# Nanobody design against CowN

The target was the N(2)-fixation sustaining protein CowN from Cyanophyceae.

Target sequence: MSQQNINRYISFEGTDCEEKSCRIIDYIKQYIENPPHPSRWSNYFRDKLESSLALGQDELFVVCSQMNNVRSLFREYKNTEALNLLEQVEEDCC

Starting nanobody, numbered sequentially along the chain: QVQLVESGGGLVQAGGSLRLSCAASGSISRIYVMGWYRQAPGKQRELVAAITRKLSTYYADSVKGRFTLSRDNAKNTVYLQMNSLKPEDTAVYYCNVESDDDYWGQGTQVTVSS

Backbone model:
Amino acid sequence: MSQQNINRYISFEGTDCEEKSCRIIDYIKQYIENPPHPSRWSNYFRDKLESSLALGQDELFVVCSQMNNVRSLFREYKNTEALNLLEQVEEDCC
Amino acid sequence: QVQLVESGGGLVQAGGSLRLSCAASGSISRIYVMGWYRQAPGKQRELVAAITRKLSTYYADSVKGRFTLSRDNAKNTVYLQMNSLKPEDTAVYYCNVESDDDYWGQGTQVTVSS
């Protein structure tokens, strides 16, 4: 986890939103680098993460704006731990 | 389908203020992120500000401290209060909703004269 600006995370009420979102992005990156099988979602996110960084979006806004697509990726690869984490971020942070 | 209606743009002198509105309508499931982008002639579109359903906000460094984004979830409407406007803020401002697909407003012109 790289250093981050505290002002961003204060606007999320000082919760675990930043950490949880970074963990979700880490799961997505693992599926981009080592997809267990070919997937349109791993290909989609390879391009999407690059463009989101170019627009200046941080991890939480990427996860929130891509909620249903991230859910589809995690369901396809049957990652129950990532799905539970995504649900927490959806309810508490997005 | 989601439709976005922007309002509130116009011409203002440097140092002045404007307030932009964007209302989302149509067949809308939960909207997680609403925001504003801007594009000046000959430049790339850039993210200005975004706000989540839980009211967490993001601001580009160039507008931080001068612009305030707020959101009324009951109306699916966001408001961008722009204070201390500079000529560099001159652009077409686009409302954006990211859901399963990207939705964009038609754009509203903001012109800041010296």

All structures and binding effects described here were inferred by computation, not observed in experiments.

## The nanobody's loops and the target's C-terminal end

The first candidate combined Y32A in CDR1 with S56D in CDR2. The binder's Tyr32 had rested against the target's Cys64, Met67, Glu90 and Cys94 and hydrogen-bonded to Glu90, while Ser56 only grazed the target's Phe61 and Cys93. Provided both mutations were present, the binder's hold was predicted to loosen greatly compared with the starting design, the initial reference. No reliable complex emerged. Losing a well-connected ring or placing a charge beside nonpolar groups could each have been responsible.

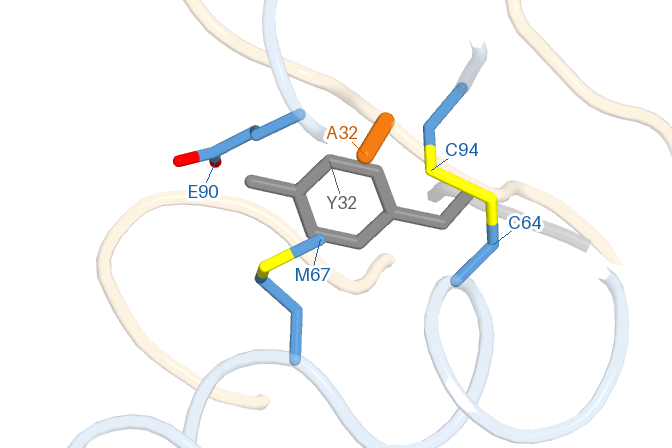
Y32A beside the target's Cys64, Met67, Glu90 and Cys94, with the old side chain gray, the new one orange and target residues blue. Here and below, any dashes link polar atoms that lie close in one sampled model; a bond that most other predictions lack is treated as absent in the text.

Next, K54Y in CDR2 was paired with D100E in CDR3. The binder's Lys54 had lain along the target's Cys93 and Cys94, and Asp100 had hydrogen-bonded to the target's Asn68. The pair seemed to diminish predicted affinity sharply, and the binder could not be placed with confidence. A rigid ring may have fitted poorly where lysine could bend, although the lengthened acid could also have contributed.

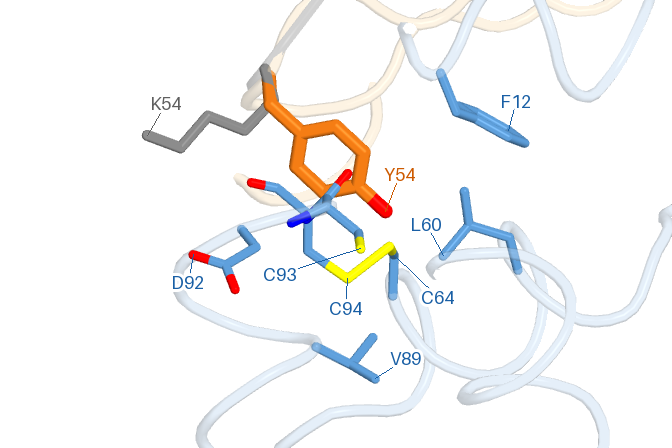
K54Y, laid onto the earlier design's pose, near the target's Asp92, Cys93 and Cys94.

K54N came with the CDR3 mutation E98L. Besides replacing the same lysine, this candidate removed Glu98, which had formed a salt bridge with the target's Lys48 and a hydrogen bond with its Ser65. Modelled binding trailed that of the reference, and the pose was uncertain. Leucine could make neither polar interaction and asparagine had less reach than lysine, but their effects could not be separated.

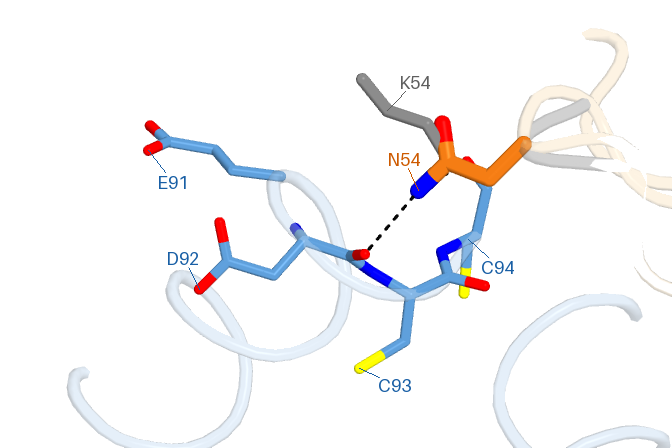
K54N beside the target's Glu91, Asp92, Cys93 and Cys94.

## CDR2 and the target's Glu90 to Cys94

I51R changed a binder residue that had only brushed the target's Phe61. Relative to the reference, it made the nanobody a much poorer binder in the prediction. No dependable pose was found, and so faint a contact did not explain the loss. Isoleucine here usually points into a nanobody's core, so arginine may have disturbed the support for CDR2.

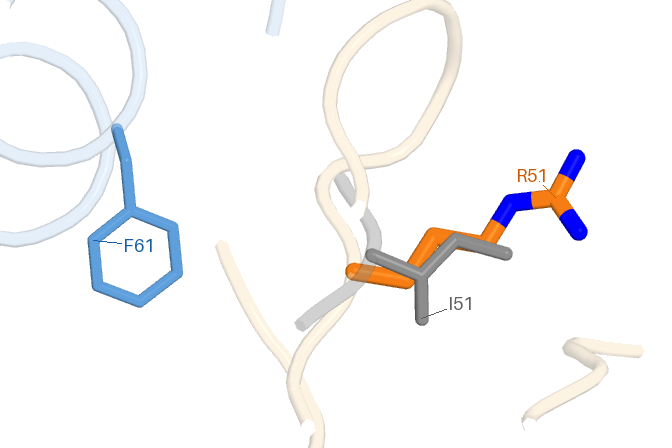
I51R near the target's Phe61.

K54G removed the binder side chain that had lain against the target's Cys93 and Cys94. With glycine in place, the target was predicted to be engaged far worse than by the reference. The model settled on no clear arrangement, probably because glycine offered no contact surface and made the loop more flexible.

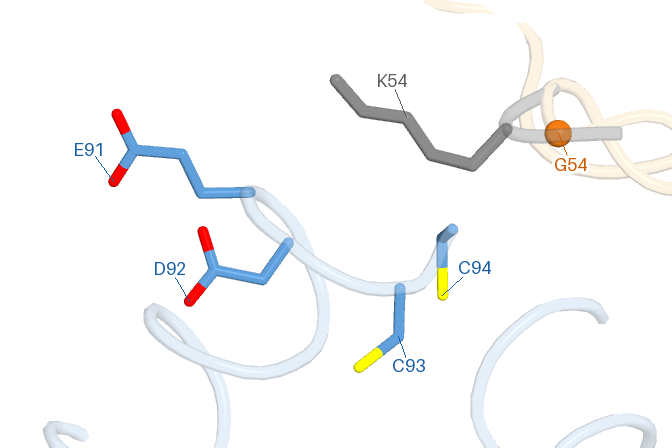
K54G beside the target's Glu91 to Cys94.

T52V exchanged a hydroxyl for a methyl on the binder's Thr52, which had sat against the target's Phe61 and Cys94. The computed interaction suffered heavily, leaving no trustworthy pose. Since valine and threonine are nearly the same shape, the hydroxyl itself was probably important.

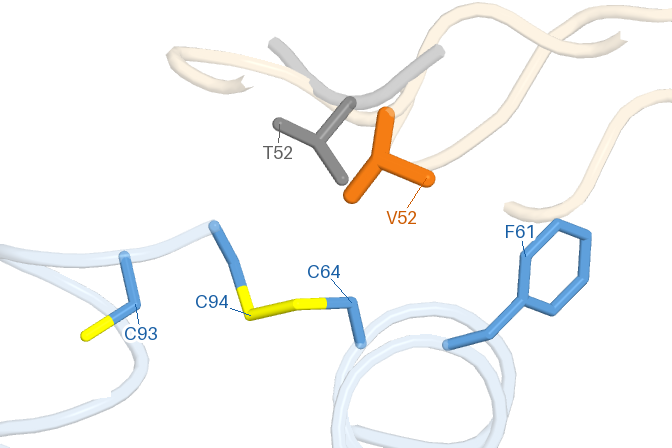
T52V among the target's Phe61, Cys64, Cys93 and Cys94.

R53S shortened the binder's Arg53, which had hydrogen-bonded to the backbone of the target's Glu90 and Cys94 and leaned on Cys94. Given this mutation, the hold on the target was expected to loosen greatly. The binding mode became uncertain; serine presumably lacked the reach and positive charge that suited this acidic stretch.

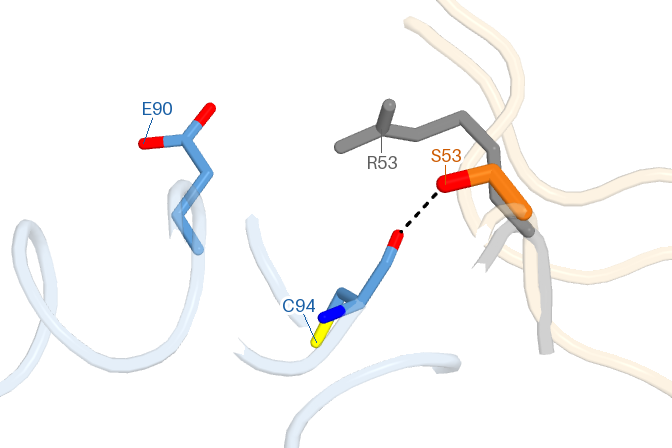
R53S near the target's Glu90 and Cys94.

R53K replaced the same arginine, together with R30Y in CDR1, where the binder's Arg30 had formed salt bridges with the target's Glu90 and Glu91. The pair seemed to leave predicted affinity intact, and the reference was retained. Tyr30 found no lasting partner, while Lys53 made a hydrogen bond between its own backbone and that of Cys94. Elsewhere, the binder's Glu98 gained a hydrogen bond to the target's Gln57, and its Tyr58 left the target's Phe61. The Arg30 salt bridges appeared dispensable in this combination.

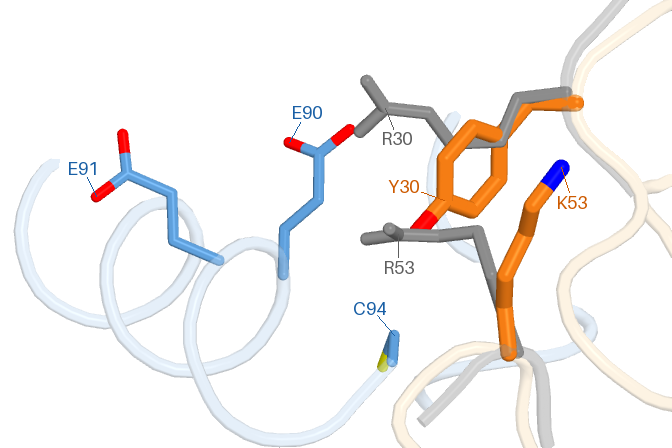
R53K and R30Y near the target's Glu90, Glu91 and Cys94.

R53A cut that arginine, the partner of the target's Glu90 and Cys94, back to a methyl group. Predicted binding fell behind that of the reference, with no convincing complex. Taken with the serine and lysine variants, this suggested a preference for a long, basic side chain.

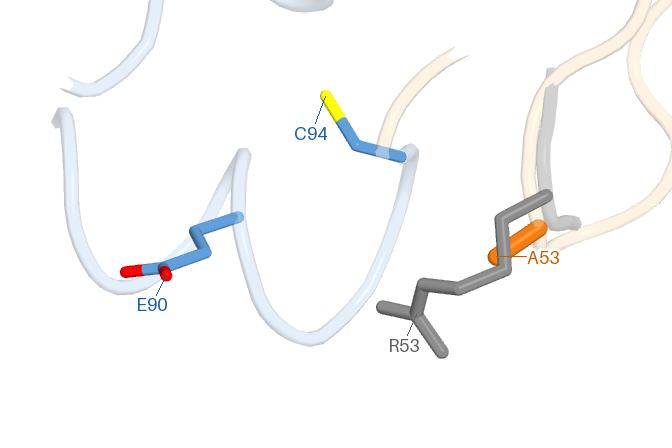
R53A near the target's Glu90 and Cys94.

K54N then appeared alone, again replacing the binder's lysine beside the target's Cys93 and Cys94. Relative to the reference, the nanobody was computed to be a far poorer binder. Its placement was unresolved, perhaps because asparagine was too short to lie along the target's tail. Nothing in the contacts explained why the loss had been milder alongside E98L.

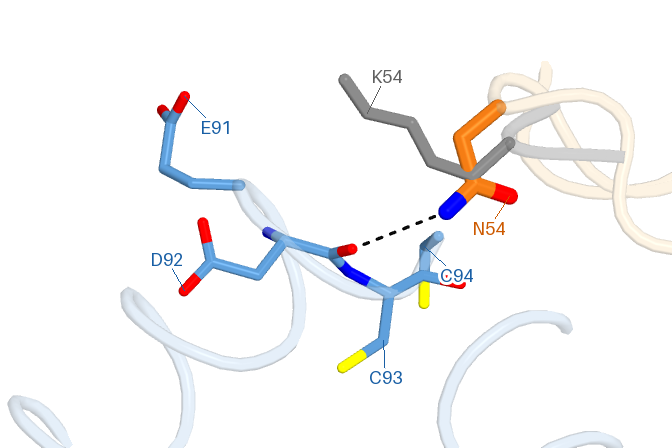
K54N next to the target's Glu91 to Cys94.

## Around the target's Leu60 and Phe61

S56I replaced the binder's small, polar Ser56, which had scarcely reached the target's Phe61 and Cys93. With isoleucine in place, the modelled target was engaged far better than by the reference. Ile56 nestled against the target's Cys17, Leu60 and Cys93, probably burying a hydrophobic patch that serine had left unfilled. This candidate became the reference.

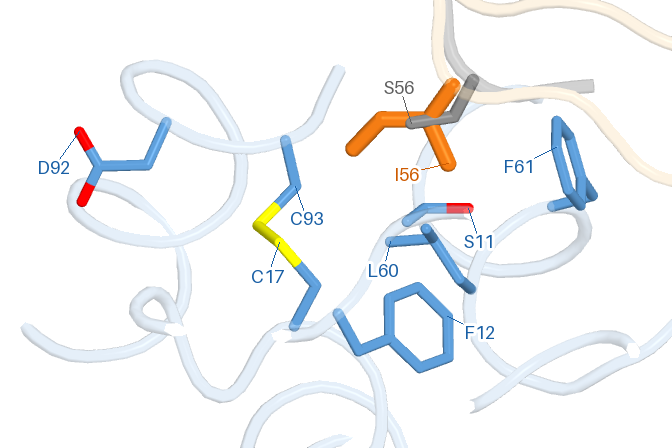
S56I among the target's Phe12, Cys17, Leu60, Phe61 and Cys93.

V33I added a carbon to the binder's Val33 in CDR1, which had touched the target's Phe61, Cys64 and Ser65. The predicted interaction was essentially unaffected, and the mutation was not kept. Ile33 met the same residues, and the binder's Arg53 regained a hydrogen bond to the backbone of the target's Glu90. The site apparently tolerated a little more bulk without rewarding it.

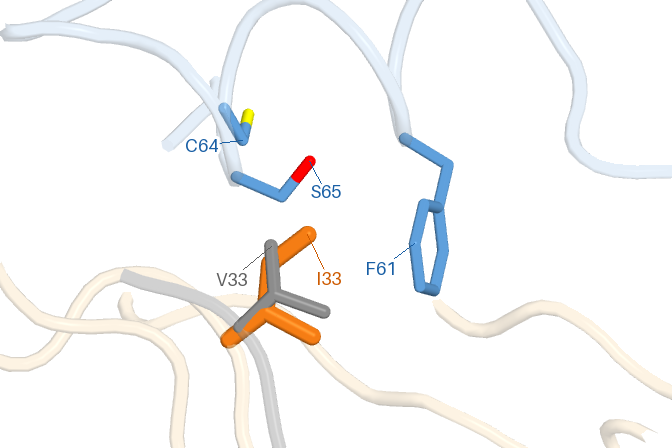
V33I against the target's Phe61, Cys64 and Ser65.

V33Y put a ring at that same site, while D100T replaced the binder's hydrogen-bond partner for the target's Asn68. Provided both were present, the computed hold loosened severely. No credible pose remained. Tyrosine may have been too large for a space that accepted isoleucine, though the change at position 100 could have shared the blame.

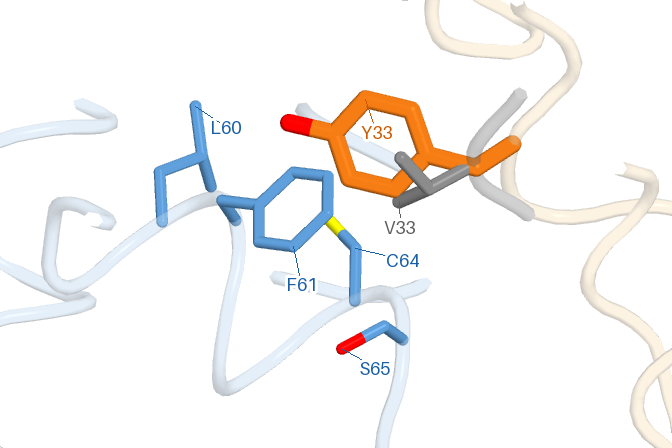
V33Y near the target's Leu60, Phe61, Cys64 and Ser65.

## The interface rim and CDR2

S29G in CDR1 and D102S in CDR3 changed binder residues that had no persistent contact with the target. Together they seemed to enhance predicted affinity. Neither new residue engaged the target steadily, but the binder's Lys54 gained a hydrogen bond to the backbone of the target's Glu91. Altered loop flexibility or reduced negative charge might have helped indirectly, and neither mutation could be credited alone. Both entered the reference.

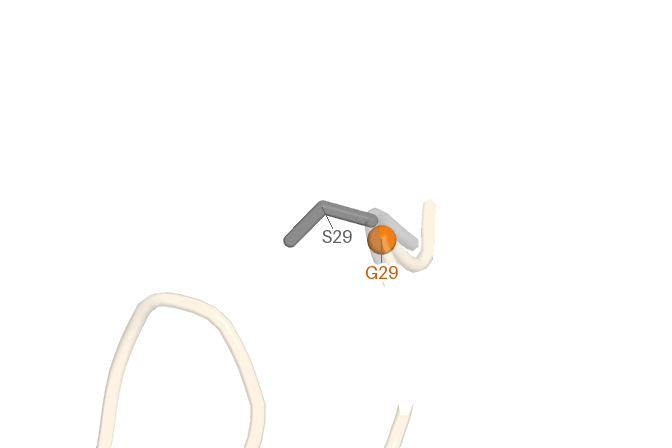
S29G, with no target residue close enough to be drawn.

K54G returned in this background, where the binder's Lys54 held that hydrogen bond and lay against the target's Asp92 and Cys93. Modelled binding trailed far behind that of the reference. Gly54 merely skimmed the target's Cys94. The binder's Tyr32, Tyr37 and Thr52 lost interactions with the target's Cys64, Gln57 and Cys93, respectively. Its Arg30 gained a salt bridge to Glu91, and the backbones of its Ser99 and Asp100 bonded to the target's Asn68, evidently without compensating. Removing this side chain appeared to shift the wider interface.

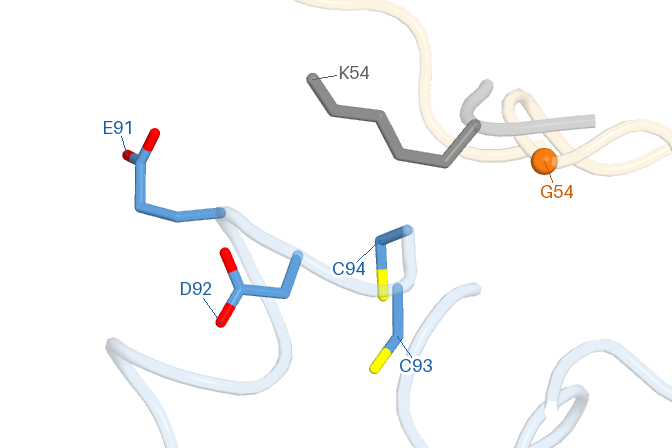
K54G alongside the target's Glu91, Asp92, Cys93 and Cys94.

Y58K replaced the binder's Tyr58 in CDR2, which by then made only glancing contact with the target's Gly56 and Asp58. Relative to the reference, it made the nanobody a better predicted binder. Lys58 settled against the target's Phe61, while the binder's framework residue Leu47 lost contact with the target's Gln57. Lysine's flexible hydrocarbon stem probably suited the ring, and its charge may have suited the acidic target, although no salt bridge was seen. The mutation was carried forward.

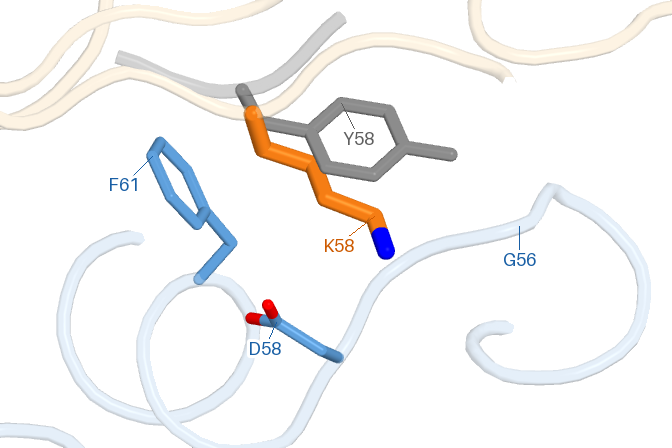
Y58K near the target's Gly56, Asp58 and Phe61.

I51V and T52I altered neighboring binder residues. Ile51 had brushed the target's Phe61, while Thr52 had touched Phe61 and Cys94 and now also hydrogen-bonded to the Cys93 backbone. With both in place, predicted engagement was far worse than for the reference. Val51 had no stable contact, and Ile52 met the target's Leu60, Cys64 and Cys94 without that hydrogen bond. The binder's Val33 gained contact with the target's Ser65, but Ile56 left Cys17 and Asp100 lost its bond to Asn68. As with T52V, the missing hydroxyl was a plausible cause, though I51V may have contributed.

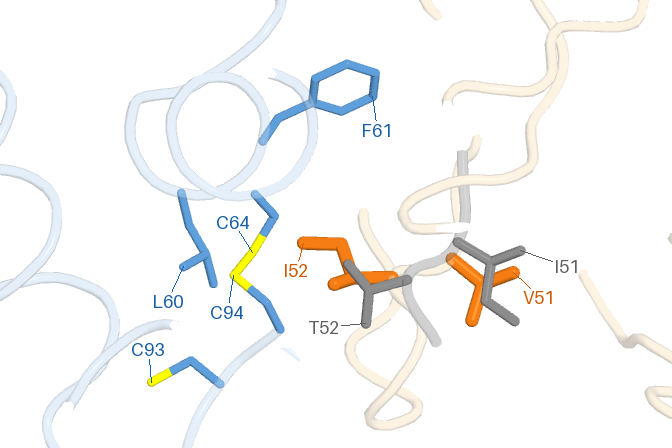
T52I and I51V near the target's Leu60, Phe61, Cys64, Cys93 and Cys94.

R30H and K54E removed positive charges from the binder. Arg30 had formed a salt bridge with the target's Glu90, and Lys54 had bonded to the Glu91 backbone while lying along Asp92 and Cys93. The computed interaction was about unchanged, so the reference stood. His30 only grazed the target's Cys94, and the binder's Arg53 lost its hydrogen bond to that residue's backbone. Glu54 still lay against Asp92 and Cys93, suggesting that length and flexibility mattered more than charge at this position.

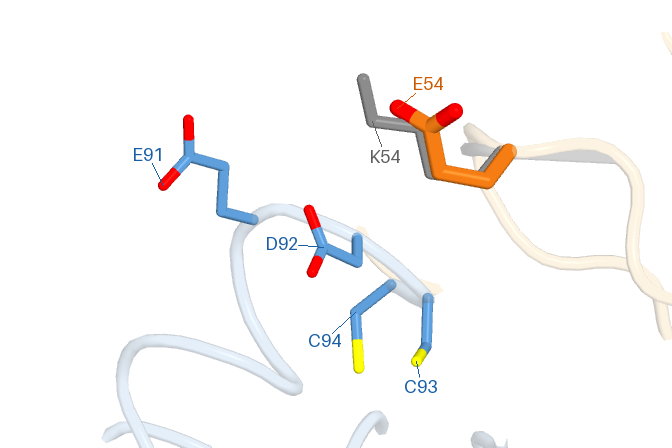
K54E beside the target's Glu91, Asp92, Cys93 and Cys94.

## What the predictions favored

The best design carried S29G, S56I, Y58K and D102S. It was predicted to bind far better than the starting nanobody, with a confidently modelled interface.

Final sequence: QVQLVESGGGLVQAGGSLRLSCAASGSIGRIYVMGWYRQAPGKQRELVAAITRKLITKYADSVKGRFTLSRDNAKNTVYLQMNSLKPEDTAVYYCNVESDDSYWGQGTQVTVSS

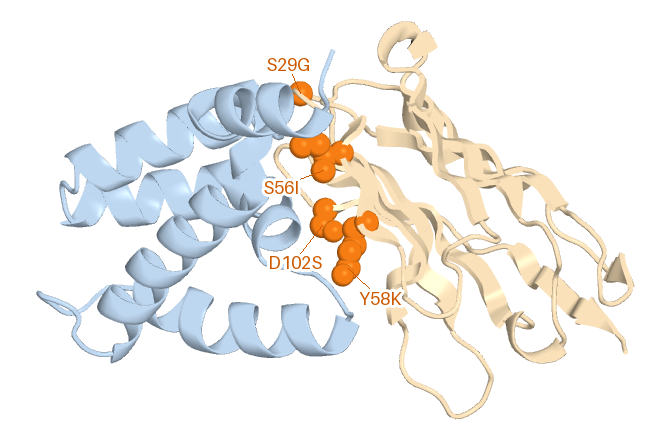
The whole final complex, with the target pale blue, the binder pale orange and side chains that differ from the start as orange spheres.

The predictions favored a binder that covered the target's Leu60, Phe61 and Cys64 while gripping its C-terminal tail. CDR2 carried much of this interface. It called for a hydrophobic side chain at position 56, the hydroxyl-bearing Thr52, a long basic residue at 53 and a long flexible one at 54. At 58, lysine was preferred to tyrosine.

In CDR1, the preferred design retained Tyr32 across the target's Cys64, Met67, Glu90 and Cys94, with a compact aliphatic residue at 33 against Phe61. The binder's Tyr37 and Leu47 held the region from the target's Leu55 to Gln57, while its Glu98 and Asp100 met Ser65 and Asn68. Gly29 and Ser102 helped as a pair, and position 30 appeared tolerant.

The predictions argued against arginine at binder position 51, purely nonpolar replacements at 52 and short side chains at 53 or 54. Alanine at 32, tyrosine at 33 or 54, aspartate at 56, leucine at 98 and replacements for Asp100 were also suspect, although each was tested only alongside another mutation.